Interviewer: The target is an SRPBCC domain-containing protein from Actinomycetes: MFPPVRTIEAVTAIAATPRKVWDVLTDFPKYPLWTTYIQRLEGRPVVGSRLKVVLGPPGRRPYVVHAPVLEATPGARLAWAAVIPGAGWLPRAIYTGVHEFVLSAVADGGTRLTHREHFGGLLARLVKEGPRGADEGFTAFNQALKARAESLPTGRR

The starting minibinder is: GYRAQIAAVRAGLRRLLPSLERFVERNPDDDDASNLLAFARFVVEVEEEDDSVDRMNEDELRRRATRLSLLLRTMSTAFAAAVRAVRAQ

Predicted starting complex, target first:
Amino acid sequence: MFPPVRTIEAVTAIAATPRKVWDVLTDFPKYPLWTTYIQRLEGRPVVGSRLKVVLGPPGRRPYVVHAPVLEATPGARLAWAAVIPGAGWLPRAIYTGVHEFVLSAVADGGTRLTHREHFGGLLARLVKEGPRGADEGFTAFNQALKARAESLPTGRR
Amino acid sequence: GYRAQIAAVRAGLRRLLPSLERFVERNPDDDDASNLLAFARFVVEVEEEDDSVDRMNEDELRRRATRLSLLLRTMSTAFAAAVRAVRAQ
């Protein structure tokens, strides 16, 4: 895999434990209840599961991306990668988009969410722009995740 | 000139979409083709919304034309390979 050409990152403080944030993040069927940027996410949070990710701001045609899960470590990291293979004279992979969520515990019991995408490959170099609205979408997603995770009752069991 | 070349490549990008959309519709389990389609749609949106070409000098126009031409060629090559793989089955 080529080194990334670009990285987009949004960091958000969430007043909920990393495990609580993880549970909201990985309850994919509930996404339509709280987020509009990742409009739908189908699949399982298990390494090797192929996700179908439907994303984009409302009012635009959504992007549909298929990506295997690279990591699913409860309370810590969820990552997946979209790849476009090359052929013939082209490199083996001409595009990679590695999407990740990193959950870090903070001293007061909350979570620091780092939401990133790493773009790589020939196509990423040639475009010289990240996906349109990705910065705004990451921020909107993070705020929606924050709001939902913080609104759930503490002591849920 | 380079402005005409940019316009021609942008038209080529727009023409790629219907063929790729039909291919993905006929081959819904081809995740790689679906990802290529998503990328192609993104590129067309970016180019349709970009009005900066009117303000570019000759060197900027040349670089833009070169970059867009390679982008179209790269995606078309990947699409052609996907089509060949299906036909070989």

Designer: Every structure and binding outcome here is predicted by computation rather than measured.

Interviewer: Which binds more tightly, the F42Q/R64D design or its parent, the starting sequence?

Designer: The parent sequence, by a large predicted margin. Binder F42 lies against target Y63, V127, G130 and P131, while binder R64 has no steady partner. The variant cannot be placed reliably, and either the lost ring or the reversed charge could be responsible.

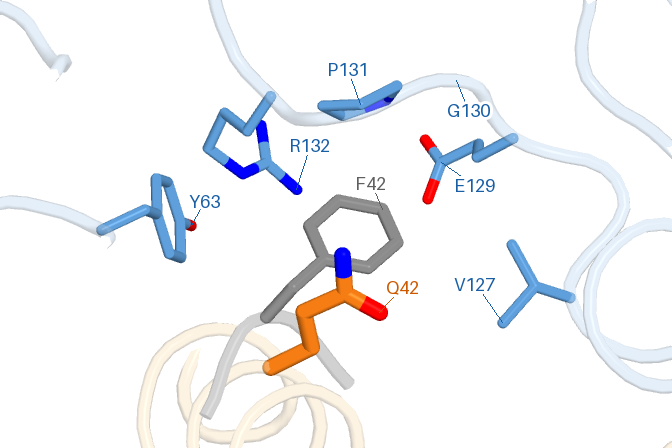
F42Q overlaid on the parent pose near target Y63 and P131, with the old side chain gray, the new orange and target residues blue. Only one of the repeated predictions is pictured each time, with dashes for its possible hydrogen bonds; the discussion ignores those that don't recur across predictions.

Interviewer: Would N35L/E49Q outcompete the parent sequence?

Designer: No, it is predicted to lose heavily. Binder N35 hydrogen-bonds to the backbone of target H66 and V83, and binder E49 forms a salt bridge with target R132. Leucine cannot make those hydrogen bonds and glutamine lacks the charge, which may explain why no convincing complex emerges.

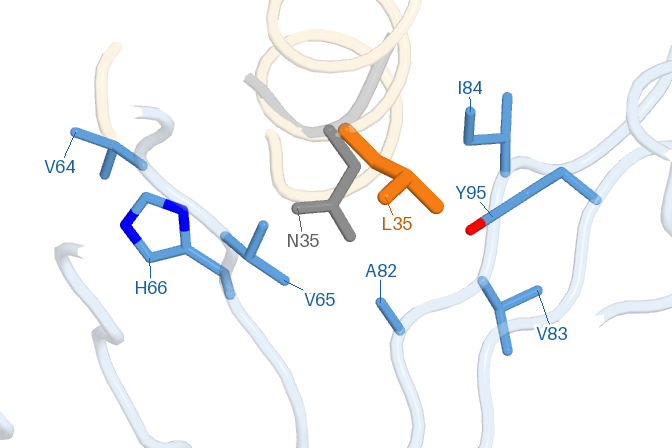
N35L overlaid on the parent pose near target H66 and V83.

Interviewer: Tell me whether R67Q/M75E affects binding.

Designer: It seems to: predicted binding weakens greatly, and the binder's placement becomes uncertain. Binder R67 hydrogen-bonds to the backbone of target L126 and V127, and binder M75 touches target L123. Putting a charge beside that leucine is plausibly costly, though shortening residue 67 could also matter.

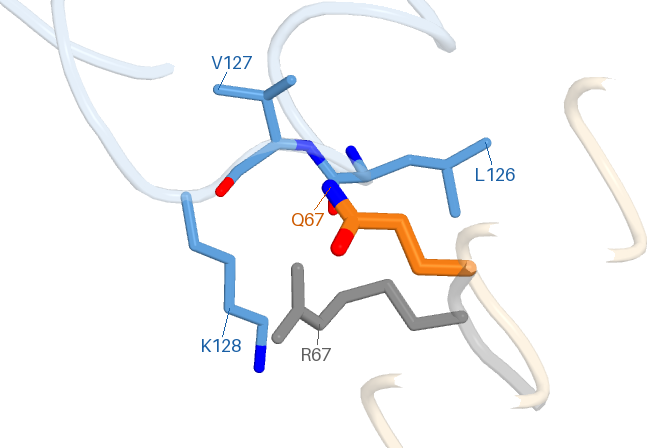
R67Q overlaid on the parent pose near target L126, V127 and K128.

Interviewer: True or false: D31S/F39K changes binding very little.

Designer: False; modelled binding deteriorates sharply, leaving no dependable pose. Binder D31 pairs with target R50, and binder F39 sits among target I84, Y95, L123 and V127. Serine gives up the salt bridge, and a charged lysine probably suits that hydrophobic patch poorly.

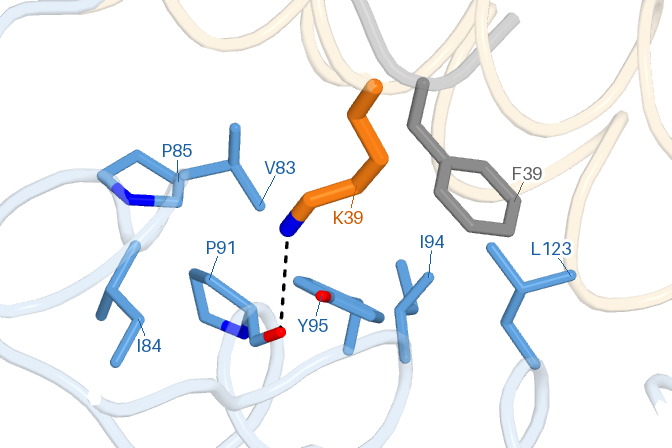
F39K with target I84, Y95 and L123.

Interviewer: Suppose E49M/L70P is introduced. What happens to binding?

Designer: Predicted binding falls steeply, with no trustworthy arrangement of the complex. Methionine cannot keep the salt bridge to target R132. Binder L70 rests on target L126 from helix 4, which proline may distort because it lacks a backbone hydrogen-bond donor.

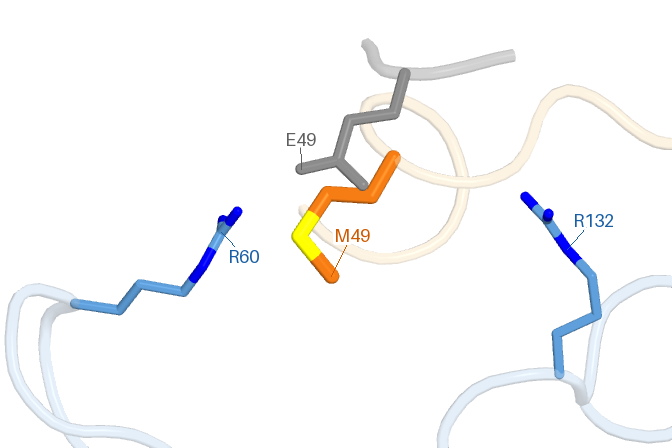
E49M with target R60 and R132.

Interviewer: What would you expect from F42Y/R67M?

Designer: Expect much weaker binding. Binder Y42 keeps most of the ring's contacts, but M67 lies against target R125 and L126 without arginine's hydrogen bonds. The binder shifts, and its N35, L36 and F39 lose contacts with target V83, I84 and V127, respectively, so the damage appears to spread.

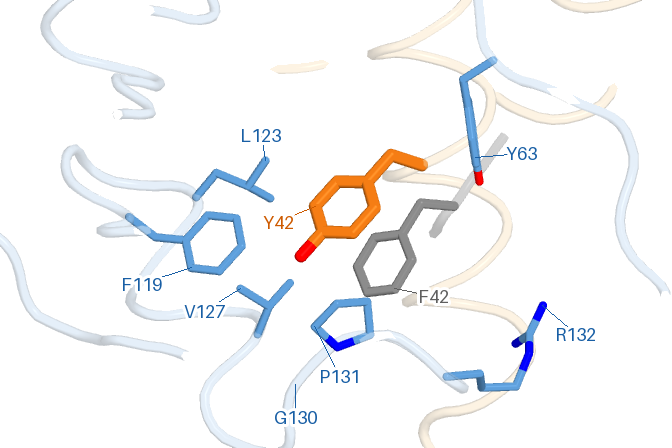
F42Y with target Y63, V127 and P131.

Interviewer: Compare D31G/F42Q with the parent sequence: which binds more tightly?

Designer: The variant, by a large predicted margin, so it becomes the parent sequence. Binder G31 gives up the salt bridge to target R50, while Q42 still meets target Y63 and P131. Binder S34 gains a hydrogen bond to the backbone of target V64, and binder A38 and V46 reach target Y63 and R132, although binder R67 leaves target L126.

Helix 2 may be settling more favorably. Since F42Q fares badly alongside R64D, its accompanying replacement evidently matters.

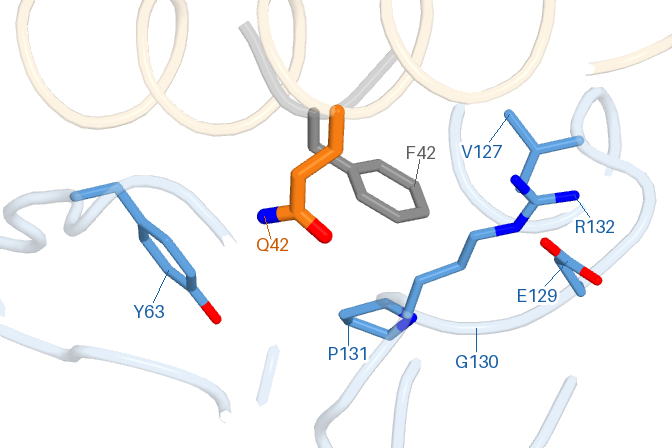
F42Q with target Y63, P131 and R132.

Interviewer: Would D32G/A78M outcompete this parent sequence?

Designer: Plausibly not; they are predicted to be evenly matched, and the parent stays. Binder G32 largely lets go of target P85, while M78 reaches target G86, A87 and L90, where alanine only grazed the surface. Binder T74 also loses target L90, so gains and losses may cancel.

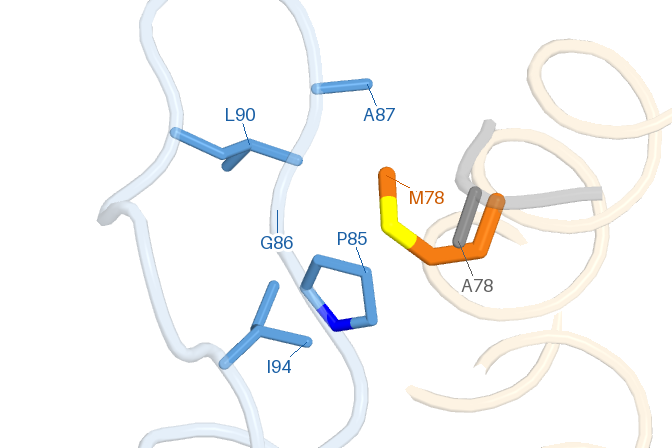
A78M with target G86, A87 and L90.

Interviewer: Does D32Y/E49W affect binding?

Designer: It seems to: predicted binding weakens. Binder Y32 touches target P85 as aspartate does. W49 leans on target R132 but forfeits salt bridges to both R60 and R132, and binder E45 loses its bridge to R60 too. A new pairing of binder E25 with target R61 apparently cannot compensate.

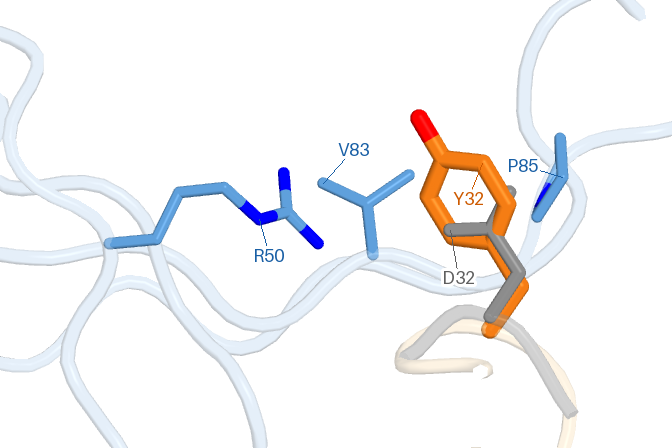
D32Y with target R50, V83 and P85.

Interviewer: True or false: F39L/A78W makes little difference.

Designer: False; computed binding is far weaker. Binder L39 retains target Y95 and L123 but loses I84 and V127. Binder W78 adds contacts with target I84, A87 and I94, plus a hydrogen bond to the backbone of P85. Leucine may underfill its patch, or tryptophan may be too bulky.

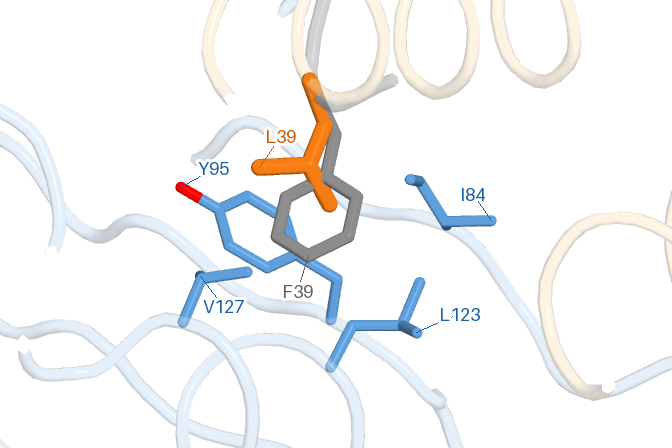
F39L with target I84, Y95, L123 and V127.

Interviewer: What happens if G31L/Q42M goes in?

Designer: Predicted binding drops greatly. Binder L31 rests on target H66, which glycine only brushes, and M42 keeps glutamine's partners, target Y63 and P131. Binder T77 even gains target W89. The contacts don't explain this loss.

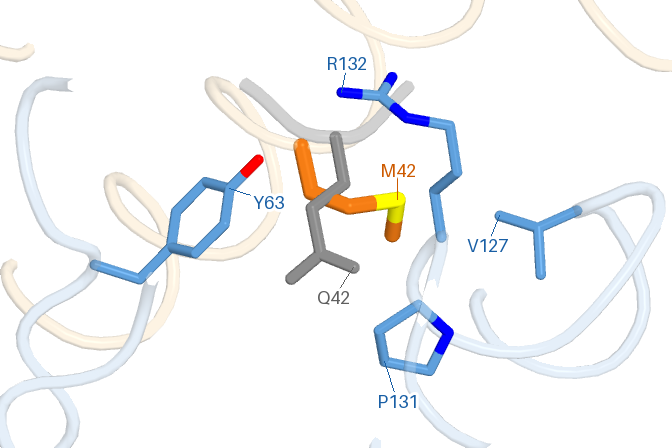
Q42M with target Y63 and P131.

Interviewer: What would you expect with V46M/A82M?

Designer: Expect stronger binding; this design becomes the parent sequence. Binder M46 keeps valine's contact with target R132 and adds E129, while binder M82 reaches target P85, where alanine has no lasting contact. The longer side chains plausibly extend the interface, although binder Q42 loses target Y63. Neither replacement can be credited alone.

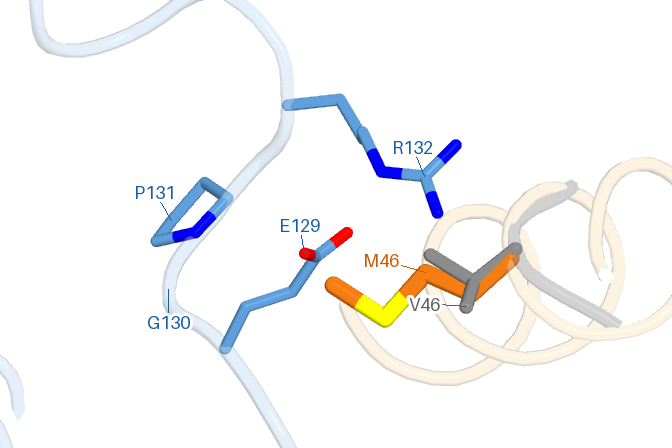
V46M with target E129 and R132.

Interviewer: Which binds more tightly, E45A/T77V or the parent sequence?

Designer: The parent, according to the prediction. Binder V77 touches target L90 just as threonine does. Alanine, however, removes the salt bridge from binder E45 to target R60, and binder E49 loses that arginine too. The missing charge pairs are the likelier cause.

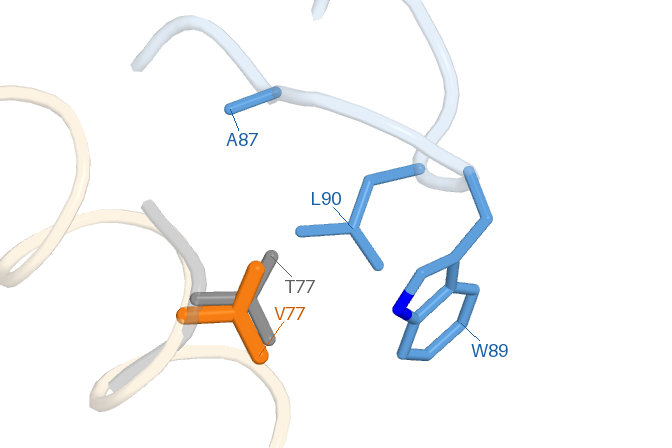
T77V with target A87, W89 and L90.

Interviewer: Would G31Y/A81F outcompete the parent sequence?

Designer: Probably not; their predicted binding is about equal, so the parent is kept. Binder Y31 lies against target R50 and H66, and F81 against target A87 and G88, where the small residues hardly make contact. Binder S34 loses its hydrogen bond to target V64, perhaps offsetting the added packing.

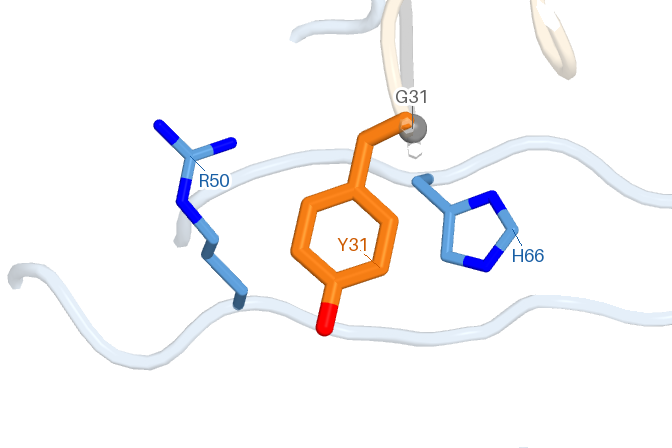
G31Y with target R50 and H66.

Interviewer: Tell me whether Q42K/E49L affects binding.

Designer: It seems to: modelled binding is much weaker, with no reliable placement. In the parent, binder Q42 touches target P131, and E49 bridges target R60 and R132. Adding a positive charge while removing a negative one probably works against the binder near those arginines.

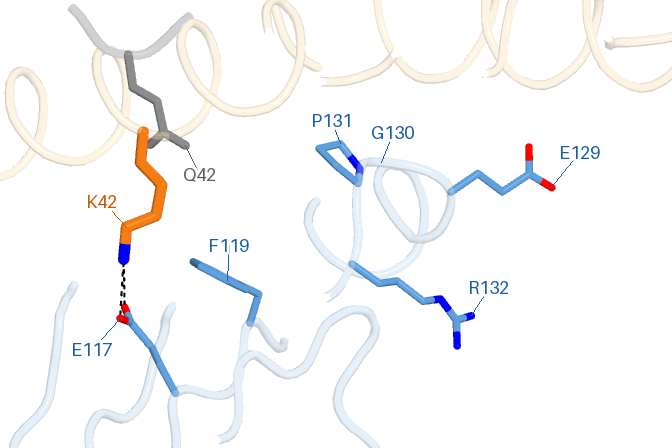
Q42K with target E129, P131 and R132.

Interviewer: True or false: S52A/L71D leaves binding nearly unchanged.

Designer: False; predicted binding deteriorates severely. Binder position 52 has no steady partner either way, but L71 covers target L126 and V127. D71 instead touches target L123 and pairs with R125. The pose moves and binder F39, Q42 and M46 all lose contacts, suggesting that this site needs a hydrophobic residue.

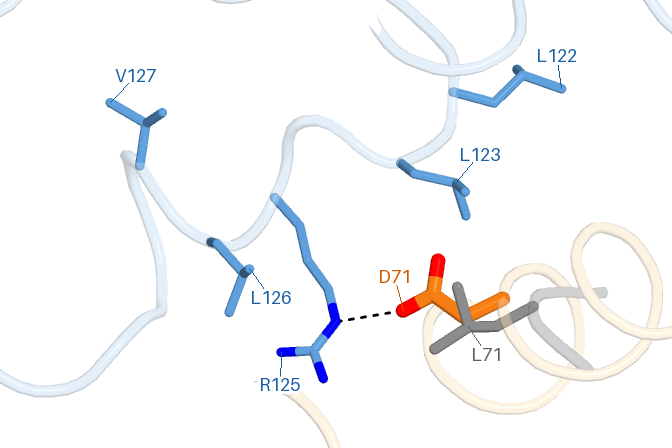
L71D with target L123, R125, L126 and V127.

Interviewer: Suppose A78V/A81F is introduced. What happens?

Designer: Predicted binding decreases. Where the alanines only skim the surface, binder V78 meets target G86 and I94, and F81 meets target A87 and G88. But binder T74, T77 and M82 lose target I94, L90 and P85, respectively. The added bulk may displace neighboring contacts.

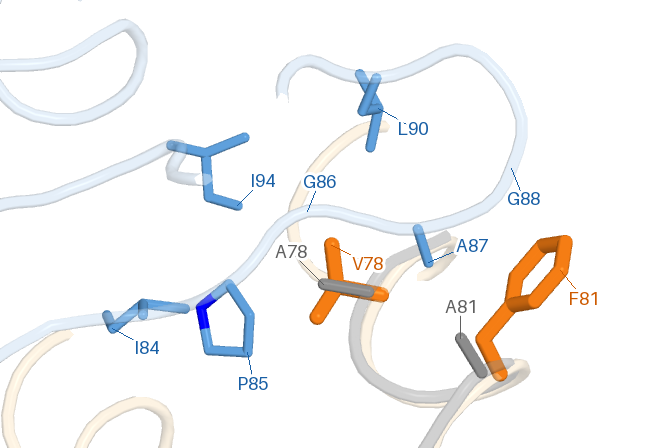
A78V/A81F with target G86, A87, G88 and I94.

Interviewer: Which design is best overall?

Designer: The one carrying D31G/F42Q/V46M/A82M, predicted to bind far better than the start: GYRAQIAAVRAGLRRLLPSLERFVERNPDDGDASNLLAFARQVVEMEEEDDSVDRMNEDELRRRATRLSLLLRTMSTAFAAMVRAVRAQ

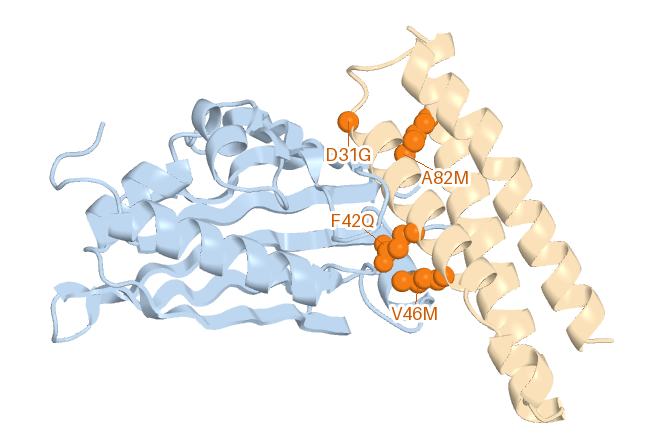
The final complex, with the target pale blue, the binder pale orange and side chains that differ from the start as orange spheres.

Interviewer: What does this target want from a binder?

Designer: The predictions favor a hydrophobic center on binder helices 2 and 4. Aromatic F39 meets target I84, Y95, L123 and V127, supported by binder L36, L70, L71, T74 and M75. Beside it, they favor hydrogen-bonding side chains at binder S34 and N35, facing target V64, H66 and V83, and acids at binder E45 and E49, facing target R60 and R132.

They also favor binder G31 with Q42, and methionines at 46 and 82. Because the replacements come in pairs, individual preferences remain inferences. The predictions argue against charges at binder 39, 71 or 75, proline within helix 4, and removing the acids that face the arginines. Extra bulk at binder 78 or 81 adds contacts, but no design carrying it shows a predicted gain.